Q: What chemical problem does this site on the DUF2203 domain-containing protein from a Gammaproteobacteria bacterium pose?

A: Its largely helical surface mixes greasy side chains with acidic and basic ones. A binder has to cover the nonpolar parts without leaving buried charges unpaired. All structures and outcomes here are computed, not measured.

Q: The target sequence is: MNTRSEPLNHTVIHIGAESRYFTLAEAQALLPVLRKISRESQRLLAPVQDDLSHAIPGSREHAVLQQEYARLVQAWKQKMERLGVETRSLWNVDLHTGDGCLCWRFPEHSILYWHAADEDCSNRRPLQQVIEEHDPDWVGI

The starting nanobody is: QVQLQESGGGLVQPGGSLRLSCAASGTSFDLHFMGWYRQAPGKERELVASITRFGMTDYAESVEGRFTISRDNVKNTLYLQMNSLKPEDTAMYYCRDVRSNSWGQGTQVTVSS

This is the structural model for those sequences.
Amino acid sequence: MNTRSEPLNHTVIHIGAESRYFTLAEAQALLPVLRKISRESQRLLAPVQDDLSHAIPGSREHAVLQQEYARLVQAWKQKMERLGVETRSLWNVDLHTGDGCLCWRFPEHSILYWHAADEDCSNRRPLQQVIEEHDPDWVGI
Amino acid sequence: QVQLQESGGGLVQPGGSLRLSCAASGTSFDLHFMGWYRQAPGKERELVASITRFGMTDYAESVEGRFTISRDNVKNTLYLQMNSLKPEDTAMYYCRDVRSNSWGQGTQVTVSS
């Protein structure tokens, strides 16, 4: 069953220019790529985080390391955006379905959560429950 | 565990050039965040140039455009190319590995007026 809101004229939600809509099958097919890119980014970020823990907060050294950390996070976000997915924070990926988002959080092995368009990842629900309750049109092949 | 040894200092005329080297040894071949520091007599030690493991560099304003930091990870060596030297650059120069808080013994650079 479609969960689309009937009166959309007054609640139009702006989706970013790089976002696209996914079926569950398309999202799951993309997952190995999302995981690979995220693992590579984690390998680069981990030693920078360690270096930050050894630098004195407020020092010039700490500021340089913060800039490197930010650059690596931005590079990960840009790679995610090129795949048509949305990131609001590190490791959290939203794949738009039209009426909400499939939620994936690195390093999860599967896409198991969804949230409505007016919610975020903190309110994500088990995907199987959403499927059973709403029979959404993005689950099919 | 990381041991650092600087070399390449000396006496040079204003406008001259020197290249400092910092050889790293010990159990680690991966230099993380490395920096060159200097200390003139009666002054605080200051960060002159730094380089991260991925090659991002930063310079003090007083040396920007004249000094270049670089690293050879195969040789485990940090470099500082110093051009257009001024008397104000006279100092003891130290390399440092920030992660281990290891310092070298220093190398003197003297720019004669």

Numbering runs sequentially along each chain, with no antibody scheme. Would swapping the binder's threonine 52 to arginine disrupt binding?

A: Yes, severe disruption is predicted. Thr52, in the CDR2 loop, hydrogen-bonds to the target's Glu68 and rests against it. With arginine, no reliable binding arrangement emerges. Its charge could suit glutamate, so its length is the likelier problem.

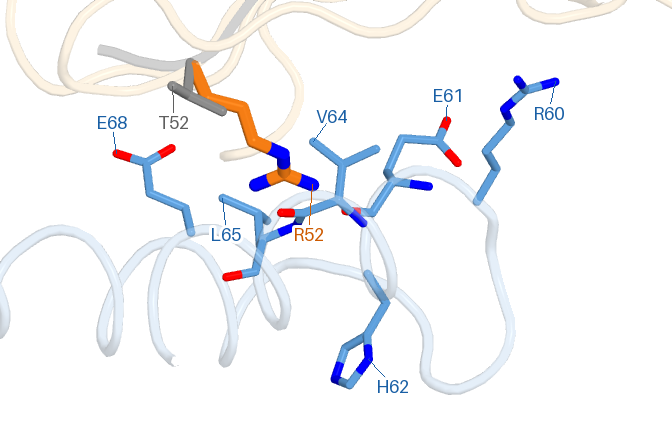
Threonine 52 to arginine, overlaid on the earlier pose near target Glu61, Val64, Leu65 and Glu68, with the old side chain gray, the new one orange and target residues blue. Each close-up shows one of several predicted models, with close polar atoms joined by dashes; the text follows the consensus of the predictions, so the two can differ.

Q: How does threonine 52 to proline alter the interaction?

A: The predicted interaction is greatly diminished, again without a dependable pose. Proline has no hydroxyl to offer the target's Glu68, and it constrains the backbone. Both swaps suggest a preference for a small hydrogen-bond donor here.

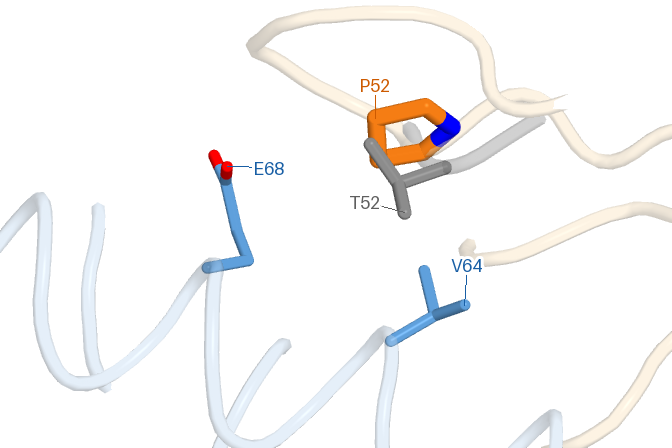
Threonine 52 to proline, with target Val64 and Glu68.

Q: What would you expect arginine 99 to glycine to do to binding strength?

A: Probably weaken it. The binder's Arg99, in CDR3, forms a salt bridge with the target's Asp50 and leans on its His54. Glycine has no side chain to do either, and the variant's placement becomes uncertain.

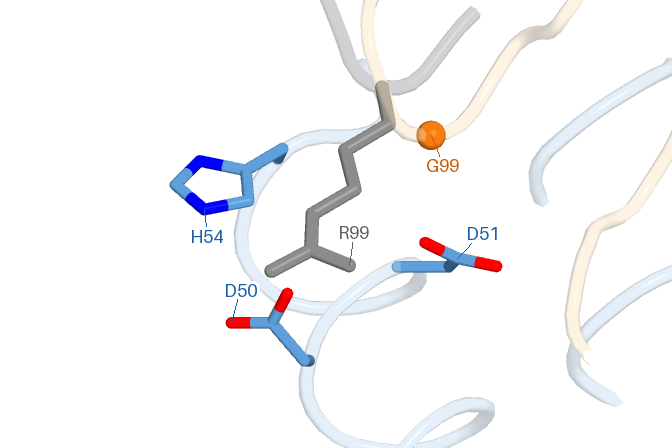
Arginine 99 to glycine, with target Asp50, Asp51 and His54.

Q: Does phenylalanine 33 to valine make a better or a worse binder?

A: A much worse one, by prediction. The ring of Phe33, in CDR1, covers the target's Glu61, Val64 and Leu65. Valine is also nonpolar but probably too short to span that patch, and no convincing complex results.

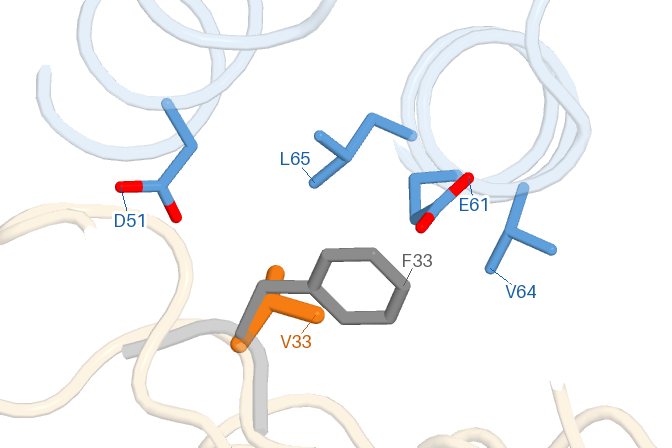
Phenylalanine 33 to valine, overlaid on the earlier pose beside target Asp51, Glu61, Val64 and Leu65.

Q: Would serine 50 to aspartate disrupt binding?

A: Yes, predicted binding suffers, and the pose is in doubt. The binder's Ser50, in CDR2, only grazes the target's Val64, so there is little contact to lose. Putting a charge beside that nonpolar side chain may be the cost, since aspartate gives up water reluctantly.

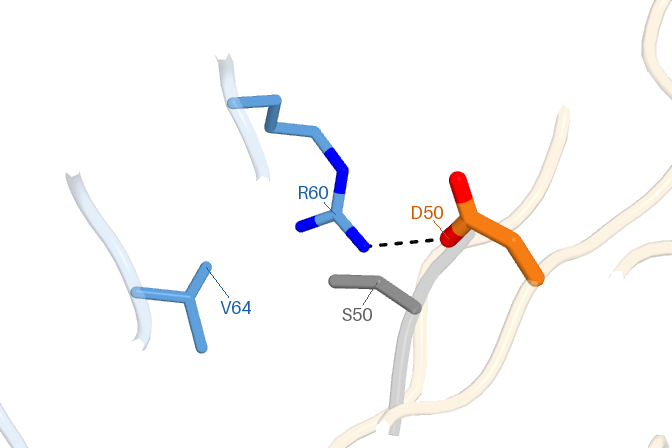
Serine 50 to aspartate, with target Arg60 and Val64.

Q: What does arginine 53 to leucine do to the interaction?

A: It enhances the modelled interaction. Arg53, in CDR2, lies against the target's Pro47 and forms a salt bridge with its Asp51. Leucine keeps only the Pro47 contact, but the binder's His32 now hydrogen-bonds to Asp51, while its Met56 slips off the target's Val64. A nonpolar residue may suit the proline better, provided Asp51 finds another partner. This variant becomes the running best.

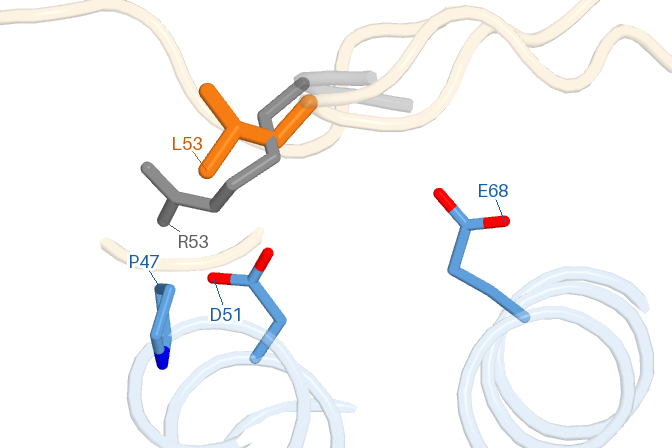
Arginine 53 to leucine, with target Pro47, Asp51 and Glu68.

Q: What effect, if any, would leucine 31 to phenylalanine have on binding strength?

A: Probably none. Neither residue holds a lasting contact with the target from this CDR1 position. Elsewhere, the binder's Phe54 gains a backbone hydrogen bond to target Glu68, Met56 returns to target Val64, and Val98 meets target His54, with no clear predicted benefit. The running best keeps Leu31.

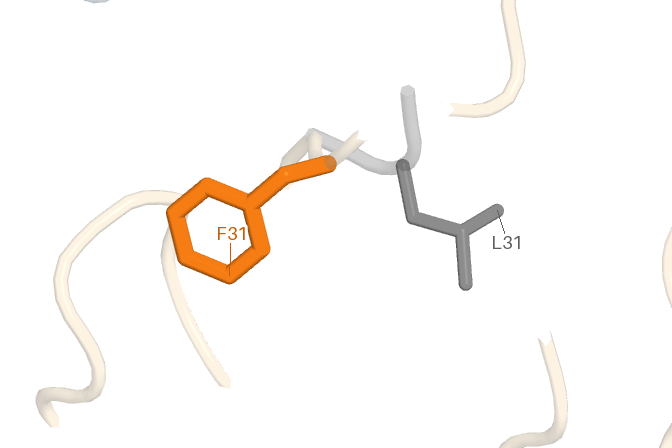
Leucine 31 to phenylalanine, with no target residue near enough to draw.

Q: Is the binder better or worse with phenylalanine 54 to glutamate?

A: It is predicted to be far worse. Phe54, in CDR2, nestles among the target's Leu44, Val48, Glu68 and Leu72. Glutamate replaces the ring with a negative charge in mostly greasy surroundings, next to another acid. That mismatch plausibly explains why no trustworthy pose remains.

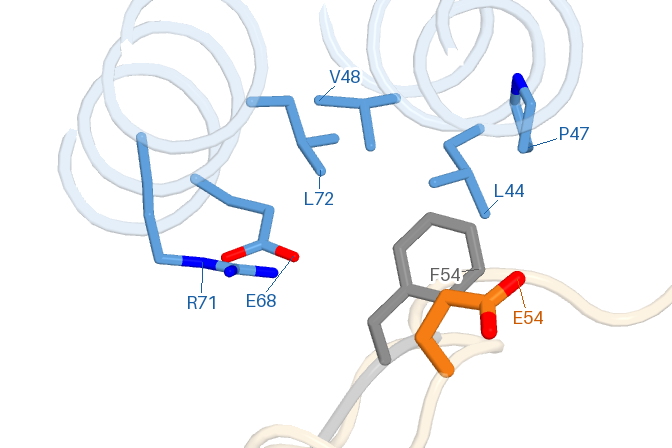
Phenylalanine 54 to glutamate, with target Leu44, Val48, Glu68 and Leu72.

Q: Would aspartate 58 to valine disrupt binding?

A: Yes, heavily, according to the prediction. The binder's Asp58, in CDR2, makes a salt bridge with the target's Arg60 and touches its Val64. Valine could offer nonpolar contact but cannot pair with arginine, and the complex has no well-defined arrangement.

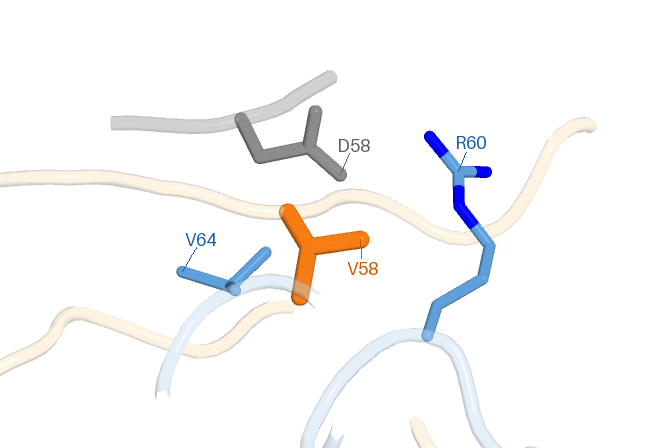
Aspartate 58 to valine, with target Arg60 and Val64.

Q: How does aspartate 58 to phenylalanine change the interaction?

A: The computed interaction is sharply diminished. An aromatic ring can in principle stack against arginine, yet this variant finds no credible pose. Extra surface apparently does not replace the charge pairing with the target's Arg60.

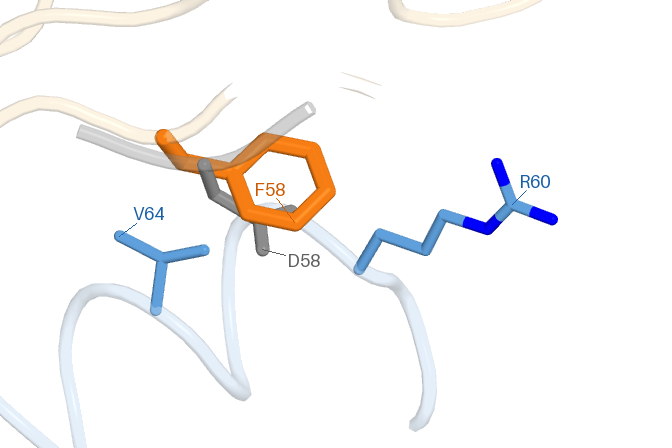
Aspartate 58 to phenylalanine, with target Arg60 and Val64.

Q: What should phenylalanine 54 to tyrosine do to binding strength?

A: Probably strengthen it. The ring still contacts the target's Leu44, Val48, Glu68 and Leu72, and a hydrogen bond to the Leu44 backbone appears, presumably from the new hydroxyl. The binder's Phe33 also gains packing and a backbone hydrogen bond with target Asp51. Tyrosine seems to add a polar anchor without sacrificing fit. It joins Leu53 in the running best.

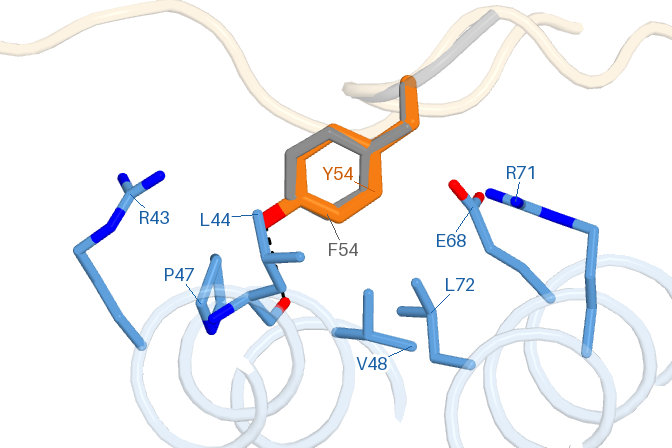
Phenylalanine 54 to tyrosine, with target Leu44, Val48, Glu68 and Leu72.

Q: Does phenylalanine 33 to asparagine give a better or a worse binder?

A: A far worse one in the prediction, with no secure placement. The binder's Phe33 now lies across the target's Asp51, Glu61, Val64 and Leu65. Asparagine is small and polar, so it likely leaves the valine and leucine poorly covered.

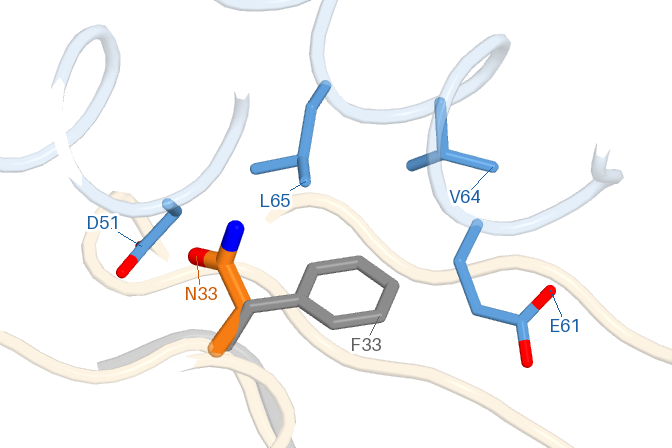
Phenylalanine 33 to asparagine, overlaid on the earlier pose beside target Asp51, Glu61, Val64 and Leu65.

Q: Would leucine 53 to proline disrupt binding?

A: No, it enhances predicted binding. Leucine touches the target's Pro47, whereas proline reaches its Val48 too. The binder's Leu31 and Tyr54 also settle against Pro47, and its Arg99 hydrogen-bonds to that residue's backbone, although its His32 loses hold of Pro47 and Asp51. The compact ring may let the loops sit closer, and may stiffen CDR2. The running best now carries Pro53 and Tyr54.

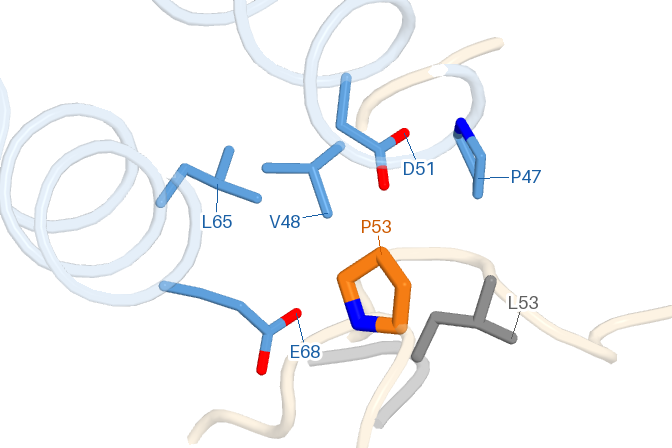
Leucine 53 to proline, with target Pro47, Val48 and Asp51.

Q: How does arginine 99 to lysine affect the interaction?

A: The predicted interaction is diminished. In the running best, Arg99 forms salt bridges with the target's Asp50 and Asp51, and hydrogen-bonds to the Pro47 backbone and, through its own backbone, to target His54. Lysine retains only the packing and salt bridge with Asp50. Positive charge alone seems insufficient, as arginine's broad tip can serve several partners at once.

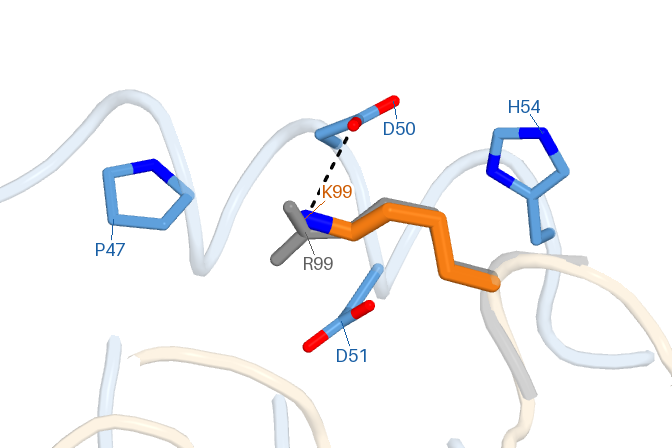
Arginine 99 to lysine, with target Pro47, Asp50, Asp51 and His54.

Q: What do you expect from phenylalanine 33 to methionine for binding strength?

A: Probably a weakening. Methionine keeps the backbone hydrogen bond to the target's Asp51 and still covers Glu61, Val64 and Leu65, but no longer packs against Asp51. The binder's Pro53 leaves target Pro47 and Val48, and its Leu47 leaves target Glu61, while its Thr52 and Arg99 pick up packing on target Val64 and His54, respectively. A long nonpolar chain appears to mimic the ring better than valine or asparagine does, though incompletely.

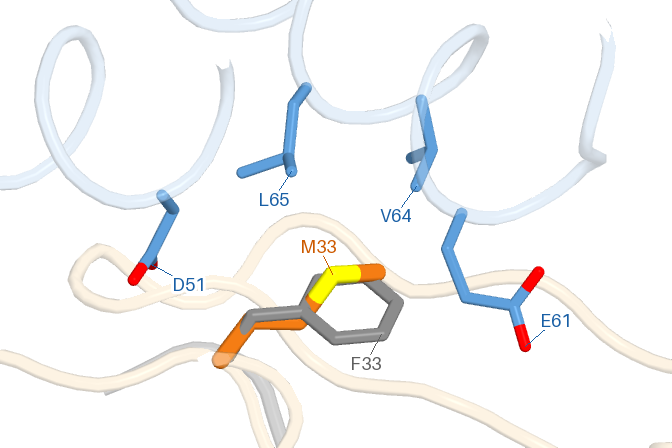
Phenylalanine 33 to methionine, with target Asp51, Glu61, Val64 and Leu65.

Q: Does aspartate 58 to alanine leave a better or a worse binder?

A: A much worse one is predicted, and its pose is unresolved. Alanine is too small to crowd anything, so the likely cause, shared with valine and phenylalanine, is the missing salt bridge to the target's Arg60.

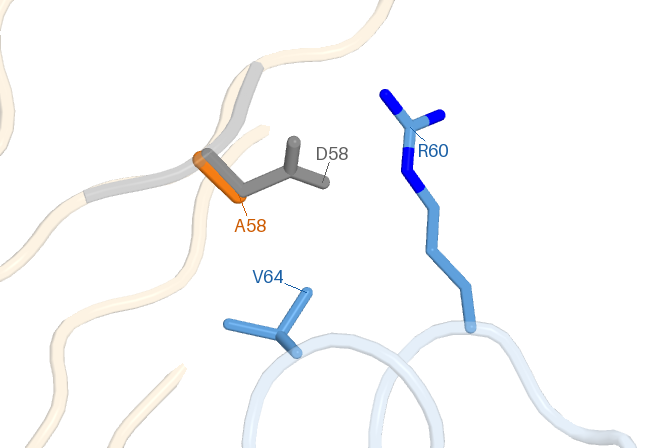
Aspartate 58 to alanine, overlaid on the earlier pose beside target Arg60 and Val64.

Q: Would tyrosine 54 to alanine disrupt binding?

A: Yes, predicted binding falls steeply. Alanine keeps the packing and backbone hydrogen bond with the target's Glu68, but loses Leu44, Pro47, Val48 and Leu72, including the hydrogen bond to Leu44. The binder's Val98 gains contact with target Glu61, which apparently cannot make up for the vacated pocket.

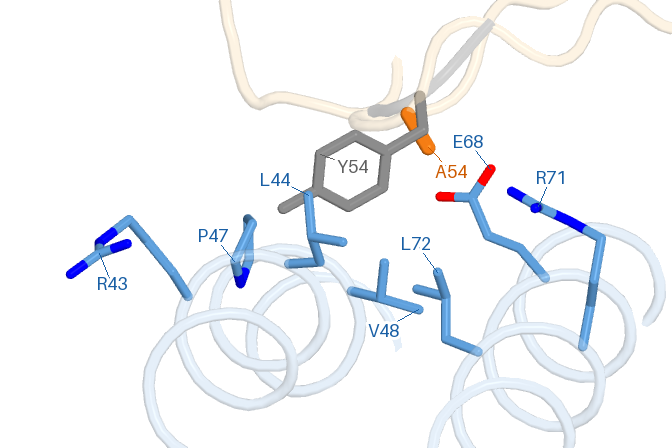
Tyrosine 54 to alanine, with target Leu44, Pro47, Val48, Glu68 and Leu72.

Q: Which design is best overall?

A: The one with arginine 53 to proline, reached through leucine, and phenylalanine 54 to tyrosine. It is predicted to bind far better than the starting nanobody, with a confidently modelled interface.

Its sequence is: QVQLQESGGGLVQPGGSLRLSCAASGTSFDLHFMGWYRQAPGKERELVASITPYGMTDYAESVEGRFTISRDNVKNTLYLQMNSLKPEDTAMYYCRDVRSNSWGQGTQVTVSS

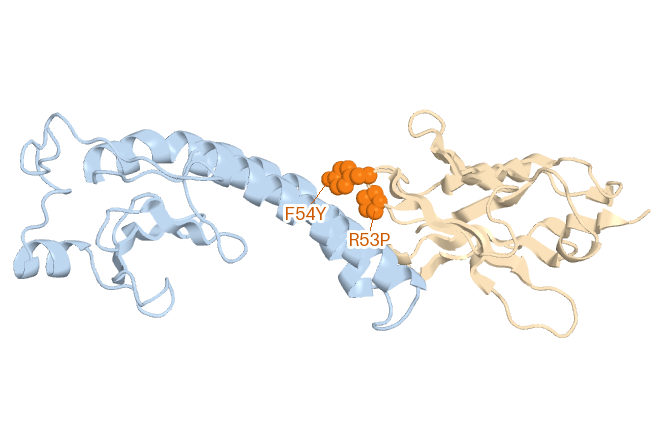
The final complex, with the target pale blue, the binder pale orange and the side chains that differ from the start as orange spheres.

Q: What does this target want from a binder?

A: The predictions favor aromatic rings on its nonpolar patches: tyrosine at binder position 54, among target Leu44, Val48 and Leu72, and phenylalanine at 33, over target Val64 and Leu65. At 53 they favor compact, nonpolar proline against target Pro47 and Val48.

They also favor specific polar partners: the binder's Thr52 for target Glu68, Asp58 for target Arg60, and Arg99 for target Asp50 and Asp51. The binder's Tyr37 and Arg96 pair with target Glu61, though no swap tests their importance.

The changes to avoid, by these predictions, are losing the ring at binder position 33 or 54, placing an acid at 50 or 54, putting arginine or proline at 52, removing the negative charge at 58, and trading Arg99 for glycine or even lysine.